# Side-chain swaps in a minibinder against a DUF722 protein

The target was a DUF722 domain-containing protein from Fructobacillus.

Target sequence: MTTEHKSKQIDLIFKDYYSGTIENRIKLRRIDLSFSGSVDENIGGGRKQNEHPRVQDNRIIKEESDNEMNRLKHNLKVLEIFNESLIESDKKLMAAHYSDRNYLTWSQISFLINKSESMCHKDLNRLKKTFDDEYLKFYLA

Starting binder sequence: SFLSFESLREIMKEHNITNPPLIELAERVQRKKEAAKADPDKMEDFERATKILQRFIELYLSQ

This is the structural model for those sequences.
Amino acid sequence: MTTEHKSKQIDLIFKDYYSGTIENRIKLRRIDLSFSGSVDENIGGGRKQNEHPRVQDNRIIKEESDNEMNRLKHNLKVLEIFNESLIESDKKLMAAHYSDRNYLTWSQISFLINKSESMCHKDLNRLKKTFDDEYLKFYLA
Amino acid sequence: SFLSFESLREIMKEHNITNPPLIELAERVQRKKEAAKADPDKMEDFERATKILQRFIELYLSQ
């Protein structure tokens, strides 16, 4: 994978976390699992199964065994560890740049964190390299 | 609560953790510990790396 492709991959990973998308997907998947417990038991479509579905199964156990939910929670945790490791100016830079909520220009980000635009870009590139070197292997695991 | 690096190494041994990313991270923390012995200004870097190692050990054991 080329350095350009890796950089784009990391941008998508950061956007997924800092925009709140991962947390929203977890909420949606949790809802789906509460309904799917009933639907999954309806495989085969017989009237007997439709009339007496087993709806009551332990939702915690279903969530813990769900591969998609486990991947989402893992991805979230790795990014939380990464973000908690950052100094405040880096946290502000990452939240401002990758959040969809405010759509900030580099000039606005520069003002927000009190650094030149050039330094903001340099810090971003450093943070992407740090994630690639030290966190991506945990993220993909 | 945060554990010492020595306690984290003991936990890794007790749980027979052979996960390569965790082993590599622990080795990096060890190198930061040695650097901090030579330069006190690097003690914060070592302590931060130790906290990160603990977080990833906890993640590994929770799965």

Every structure and binding outcome below came from computation, and none was measured.

## L25T

Leu25, on binder helix 2, rested against the target's Phe138 and was swapped for threonine. Predicted binding was about unchanged, so the starting design remained the current lead. Thr25 hydrogen-bonded to target Lys137 instead, and binder Ile52 gained packing on target Tyr135. These gains may have offset the lost hydrophobic contact.

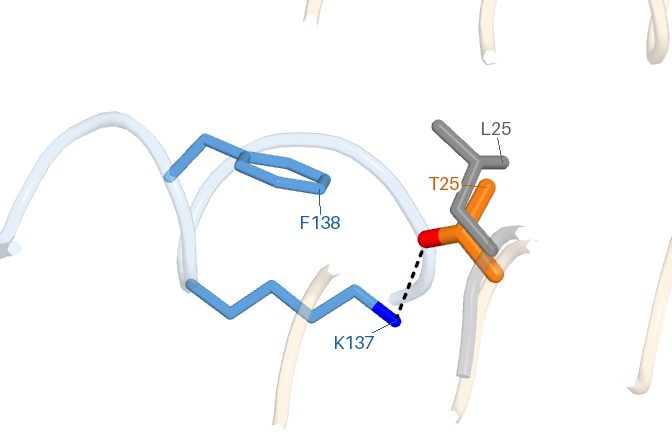
L25T beside target Lys137 and Phe138, with the old side chain in gray, the new one in orange and target residues in blue. Throughout, dashed lines are the polar contacts of just the one model drawn; the text follows the consensus of the predictions, so the two can differ.

## E24D and R55L

Binder Glu24 formed a salt bridge with target Lys137, while Arg55, on binder helix 3, lay against target Ile81 and paired with Glu84. The prediction showed no real change in binding, and neither swap was kept. The shorter Asp24 only grazed Lys137, and Leu55 retained just the Ile81 contact, which binder Ile52 now shared. Extra nonpolar packing perhaps made up for the missing salt bridges.

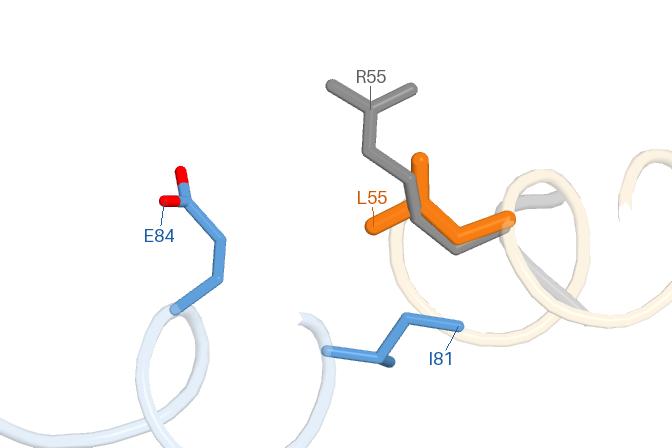
R55L with target Ile81 and Glu84.

## R55A and F56L

This mutant changed binder Arg55, the partner of target Ile81 and Glu84, and its neighbor Phe56, which sat among target Val78, Ile81, Tyr135 and Phe138. It was a predicted setback and was dropped. Ala55 lost the salt bridge and Leu56 no longer reached Val78. The binder also shifted, its Leu25 moving from target Phe138 to Glu134 and its Arg28 from near target Lys137 to Asp133. The smaller side chains probably anchored helix 3 less well, though their effects could not be separated.

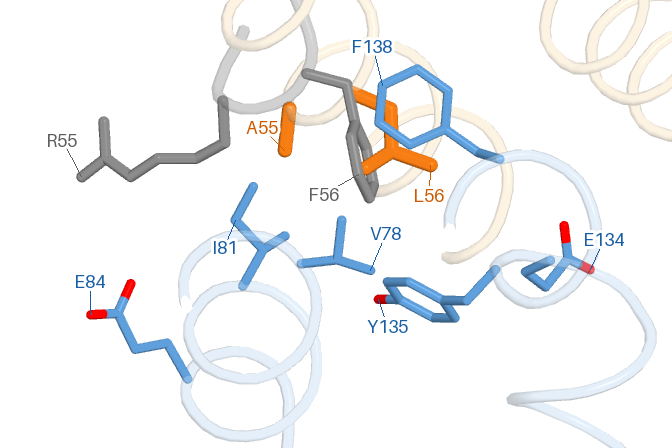
F56L and R55A with target Val78, Ile81, Glu84, Glu134, Tyr135 and Phe138.

## E24A and R48E

Binder Glu24 paired with target Lys137, and Arg48, on binder helix 3, hydrogen-bonded to the backbone of target Ser85. Against the current lead, the mutant was computed to be far worse and was discarded. It could not be placed reliably on the target. Alanine cannot form a salt bridge and glutamate cannot replace arginine as a hydrogen-bond donor, so both helices may have lost a polar hold at once.

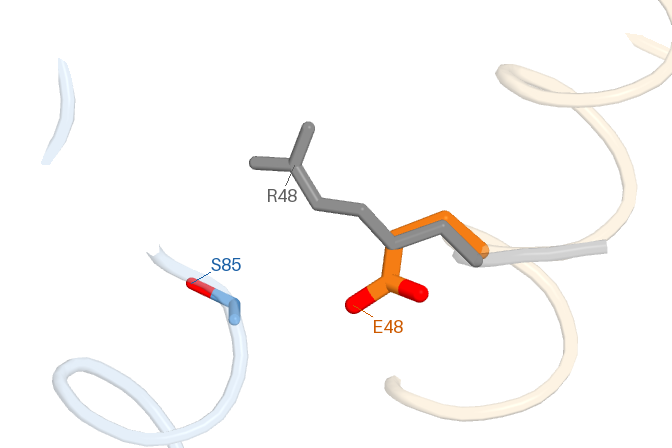
R48E with target Ser85.

## L25F

Binder Leu25, in contact with target Phe138, became phenylalanine. The modelled interface was far poorer than that of the current lead, which stayed in place. No trustworthy bound arrangement emerged. Since the smaller threonine had been tolerated, the likely difficulty was fitting a bulky, rigid ring into this space.

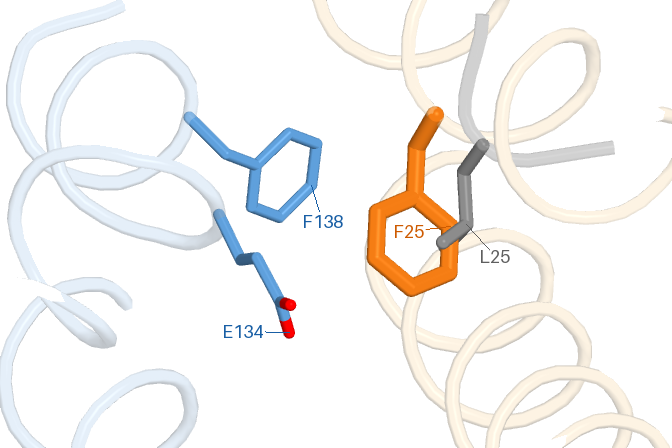
L25F with target Glu134 and Phe138.

## L22I

Leu22, on binder helix 2, also leaned on target Phe138 and was swapped for its isomer, isoleucine. Predicted binding fell sharply, and leucine was retained. The complex was too uncertain for contacts to be read. Isoleucine branches next to the backbone, so shape, more than hydrophobicity, was plausibly at issue.

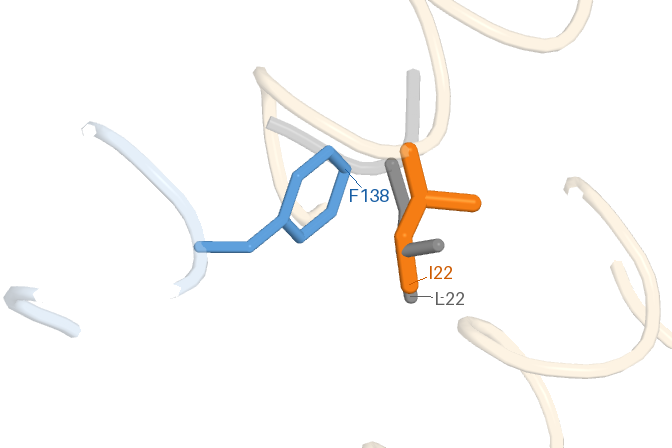
L22I with target Phe138.

## R28N and I52V

Arg28, on binder helix 2, held its positive charge close to that of target Lys137, and Ile52, on binder helix 3, touched target Ser85. The computed change in binding was an increase, and this mutant became the current lead. Asn28 made no lasting target contact, while Val52 settled against target Tyr135. Relief of charge repulsion, a more hydrophobic partner for position 52, or both could have explained the gain.

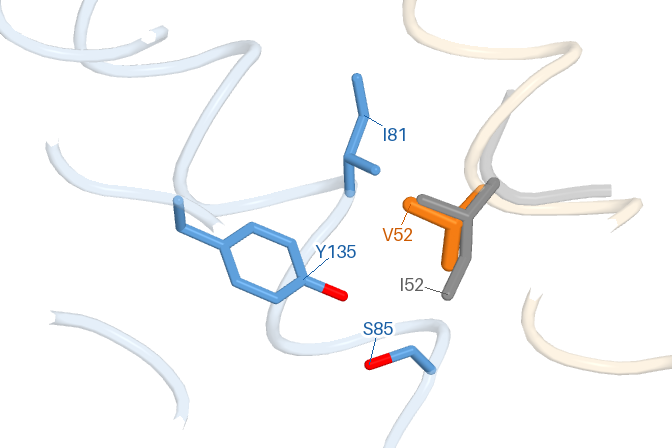
I52V with target Ile81, Ser85 and Tyr135.

## V52L, F56Y and L59Y

Three residues of binder helix 3 grew larger: Val52, on target Tyr135; Phe56, in the target's hydrophobic patch; and Leu59, against target Lys77. The combination was predicted to be a major setback and was not carried forward. It had no well-defined position on the target. Crowding, or burial of a tyrosine hydroxyl among nonpolar groups, may have been responsible, but no single swap could be blamed.

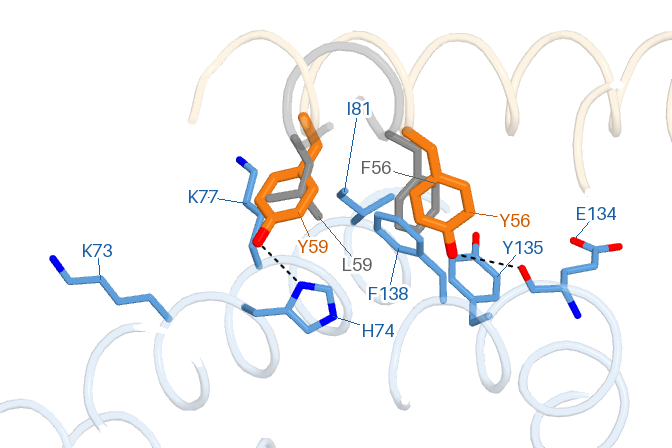
F56Y and L59Y with target Lys73, His74, Lys77, Ile81, Glu134, Tyr135 and Phe138.

## L22M and R55K

Binder Leu22 touched target Phe138, and binder Arg55 engaged target Ile81 and Glu84. In the prediction the mutant came out roughly equivalent to the current lead and did not replace it. Met22 kept the Phe138 contact, Lys55 stayed on Ile81 without the salt bridge, and binder Leu59 picked up target His74. Flexible, unbranched methionine apparently fitted where isoleucine had not, and the pairing with Glu84 again looked dispensable.

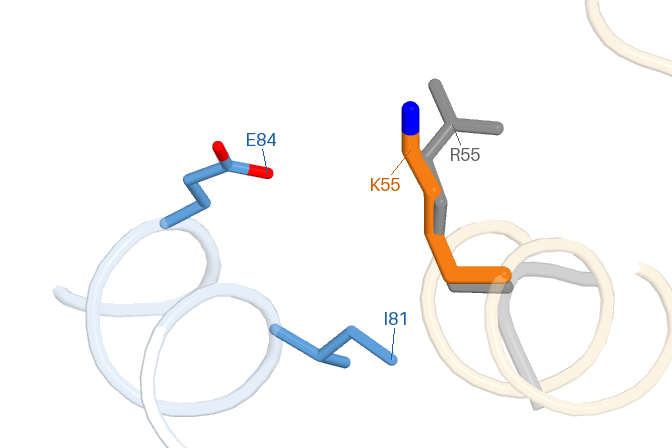
R55K with target Ile81 and Glu84.

## E24W, R55M and F56V

These swaps replaced binder Glu24 and Arg55, the salt-bridge partners of target Lys137 and Glu84, and binder Phe56 in the hydrophobic patch. The interface was expected to be much weaker than that of the current lead, so the mutant was set aside. Its placement remained unresolved. Valine was probably too short to span the patch, although the bulky tryptophan and the lost charges could also have contributed.

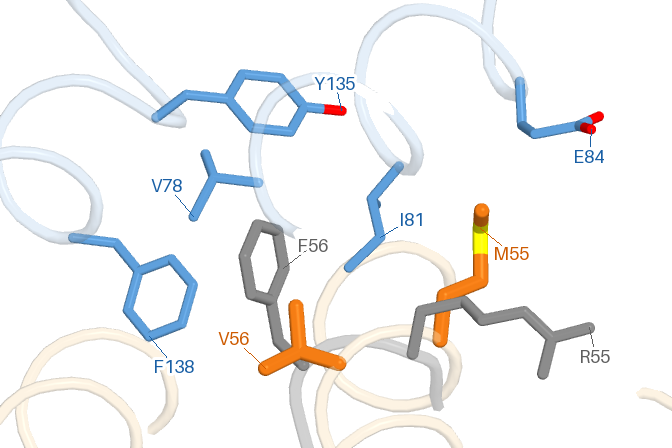
F56V and R55M with target Val78, Ile81, Glu84, Tyr135 and Phe138.

## E24D, K32R and Q63F

In the binder, Glu24 paired with target Lys137, Lys32 on helix 2 had no regular partner, and the terminal Gln63 hydrogen-bonded to target His74. Modelled binding was reduced after these swaps, and none was kept. Asp24 scarcely reached Lys137, Arg32 only brushed target Glu134, and Phe63 found no stable contact. The likely cost was giving up polar interactions with little in return, whereas E24D had earlier been accompanied by new packing.

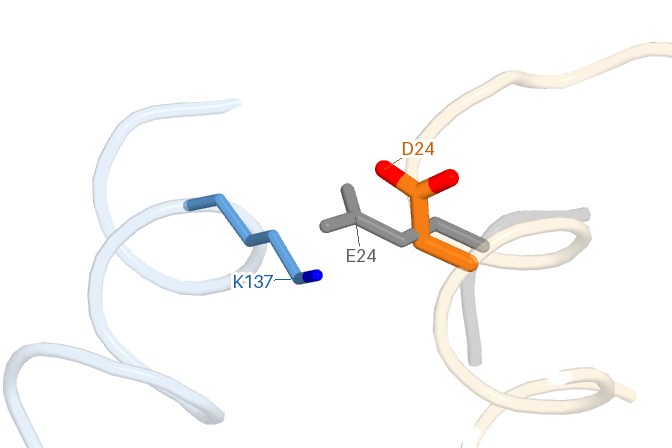
E24D with target Lys137.

## K32T and Q63Y

Binder Lys32, without a steady partner, became threonine, and binder Gln63, bonded to target His74, became tyrosine. The predicted change was a large decrease in binding, leaving the current lead as it was. No convincing complex was obtained. Loss of the hydrogen bond or threonine's poor fit to a helix might have mattered, but the earlier contacts did not explain so large a drop.

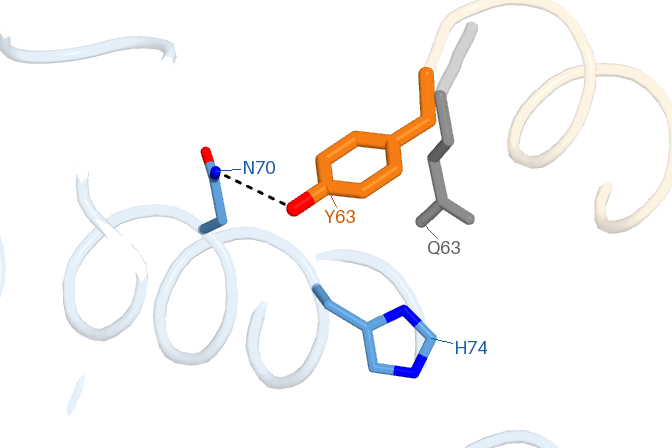
Q63Y with target Asn70 and His74.

## F56W

Binder Phe56, nestled among target Val78, Ile81, Tyr135 and Phe138, was swapped on its own for tryptophan. This was a severe predicted setback, and phenylalanine stayed. The mutant had no dependable binding mode. Aromatic character alone was evidently insufficient, and the larger indole probably overfilled a site that suited a phenyl ring.

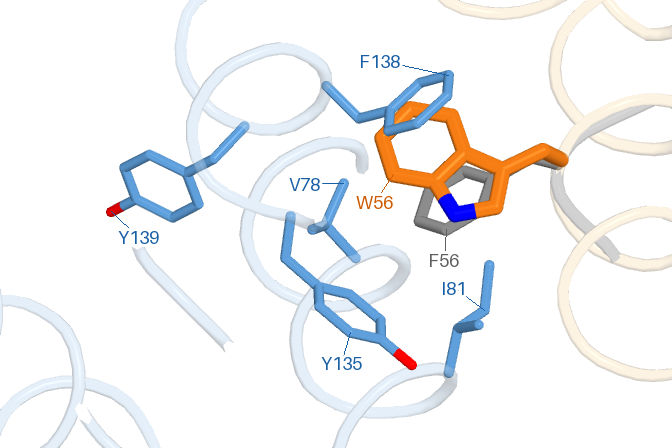
F56W laid onto the earlier design's pose, with target Val78, Ile81, Tyr135, Phe138 and Tyr139.

## L25T alongside Asn28 and Val52

Binder Leu25, still against target Phe138, was again swapped for threonine, now in a design carrying R28N and I52V. The mutant was computed to be better than the current lead and took its place. This time Thr25 kept the packing on Phe138, and binder Glu24 added close contact with target Lys137 to its salt bridge. A smaller side chain may have let helix 2 sit more snugly. The same swap had been neutral in the starting design, so its value appeared to depend on the surrounding residues.

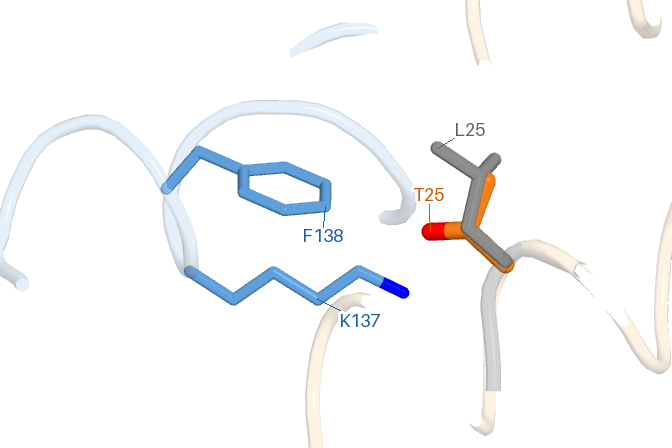
L25T with target Lys137 and Phe138.

## E24D, F56M and Q63S

Binder Glu24 lay against target Lys137 and paired with its charge, binder Phe56 filled the hydrophobic patch, and binder Gln63 bonded to target His74. With all three swapped, the modelled interface was far worse than that of the current lead, and the mutant was rejected. Where it would sit was unclear. Methionine's lack of a flat ring was a reasonable suspect, though shortening both polar residues may have added to the loss.

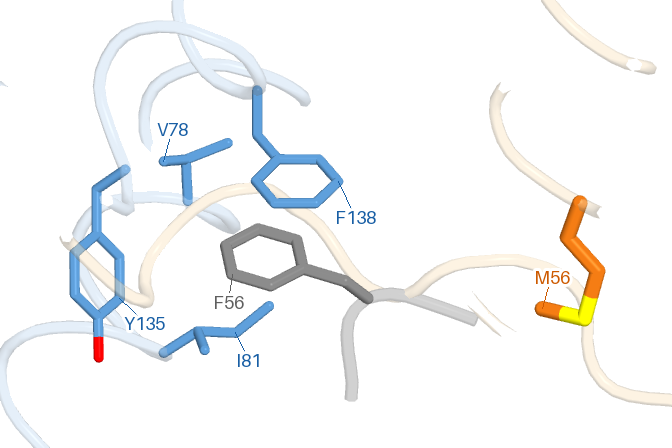
F56M laid onto the earlier design's pose, with target Val78, Ile81, Tyr135 and Phe138.

## N28R, A38R and A49S

In the current lead, binder Asn28 had come to hydrogen-bond with target Glu134, while binder Ala38 (helix 2) and Ala49 (helix 3) had no consistent target contact. Predicted binding improved, and all three swaps were carried forward. Arg28 lay against Glu134, and binder Lys32 and Arg48 both formed salt bridges to that glutamate. Arg38 and Ser49 made no steady contact. The binder gave up its hydrogen bonds to target Ser85 and His74, along with the packing of its Glu24 on target Lys137.

Positive charge gathered around Glu134 probably outweighed those losses. Arginine at position 28 now met an acidic residue, where it had originally stood near a lysine, which may explain why both its removal and its return accompanied gains. Indirect effects of the other two swaps could not be excluded.

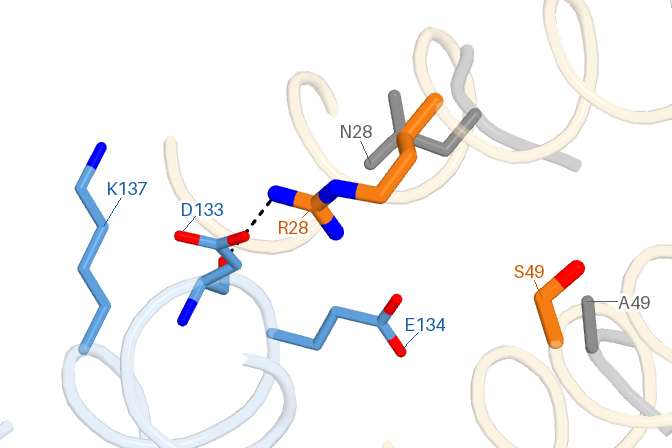
N28R and A49S with target Asp133, Glu134 and Lys137.

## The design carrying L25T, A38R, A49S and I52V

That last mutant was the best design overall. It was predicted to bind far better than the start, and its interface was modelled with confidence.

Final binder sequence: SFLSFESLREIMKEHNITNPPLIETAERVQRKKEAAKRDPDKMEDFERSTKVLQRFIELYLSQ

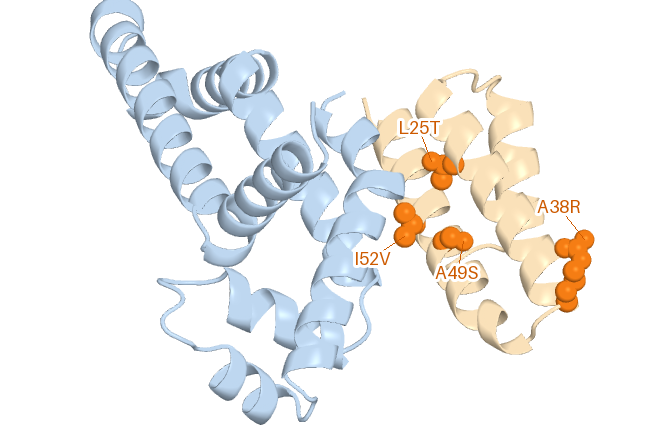
The whole final complex, with the target in pale blue, the binder in pale orange and the side chains that differ from the start as orange spheres.

## What this target wanted from a binder

The predictions favored a closely fitted hydrophobic center, with binder Phe56 against target Val78, Ile81, Tyr135 and Phe138. Every mutant that replaced it fared worse, although only tryptophan was tested alone. Around it, the best binder placed Pro21 and Leu22 on target Phe138, a compact Val52 on target Tyr135 and Leu59 on target Lys77, with a small threonine at position 25.

At the edges, the predictions favored complementary charge: binder Glu24 opposite target Lys137, and binder Arg28, Lys32 and Arg48 around target Glu134. Binder position 55 was more forgiving, since mutants with leucine or lysine there kept contact with target Ile81 and held level without the salt bridge to Glu84.

The swaps to avoid, by these predictions, were isoleucine at binder position 22, phenylalanine at 25 and tryptophan at 56. Glutamate at 48 and replacements for Gln63 also appeared only in poorer mutants, but always with other swaps, so the case against them was less certain.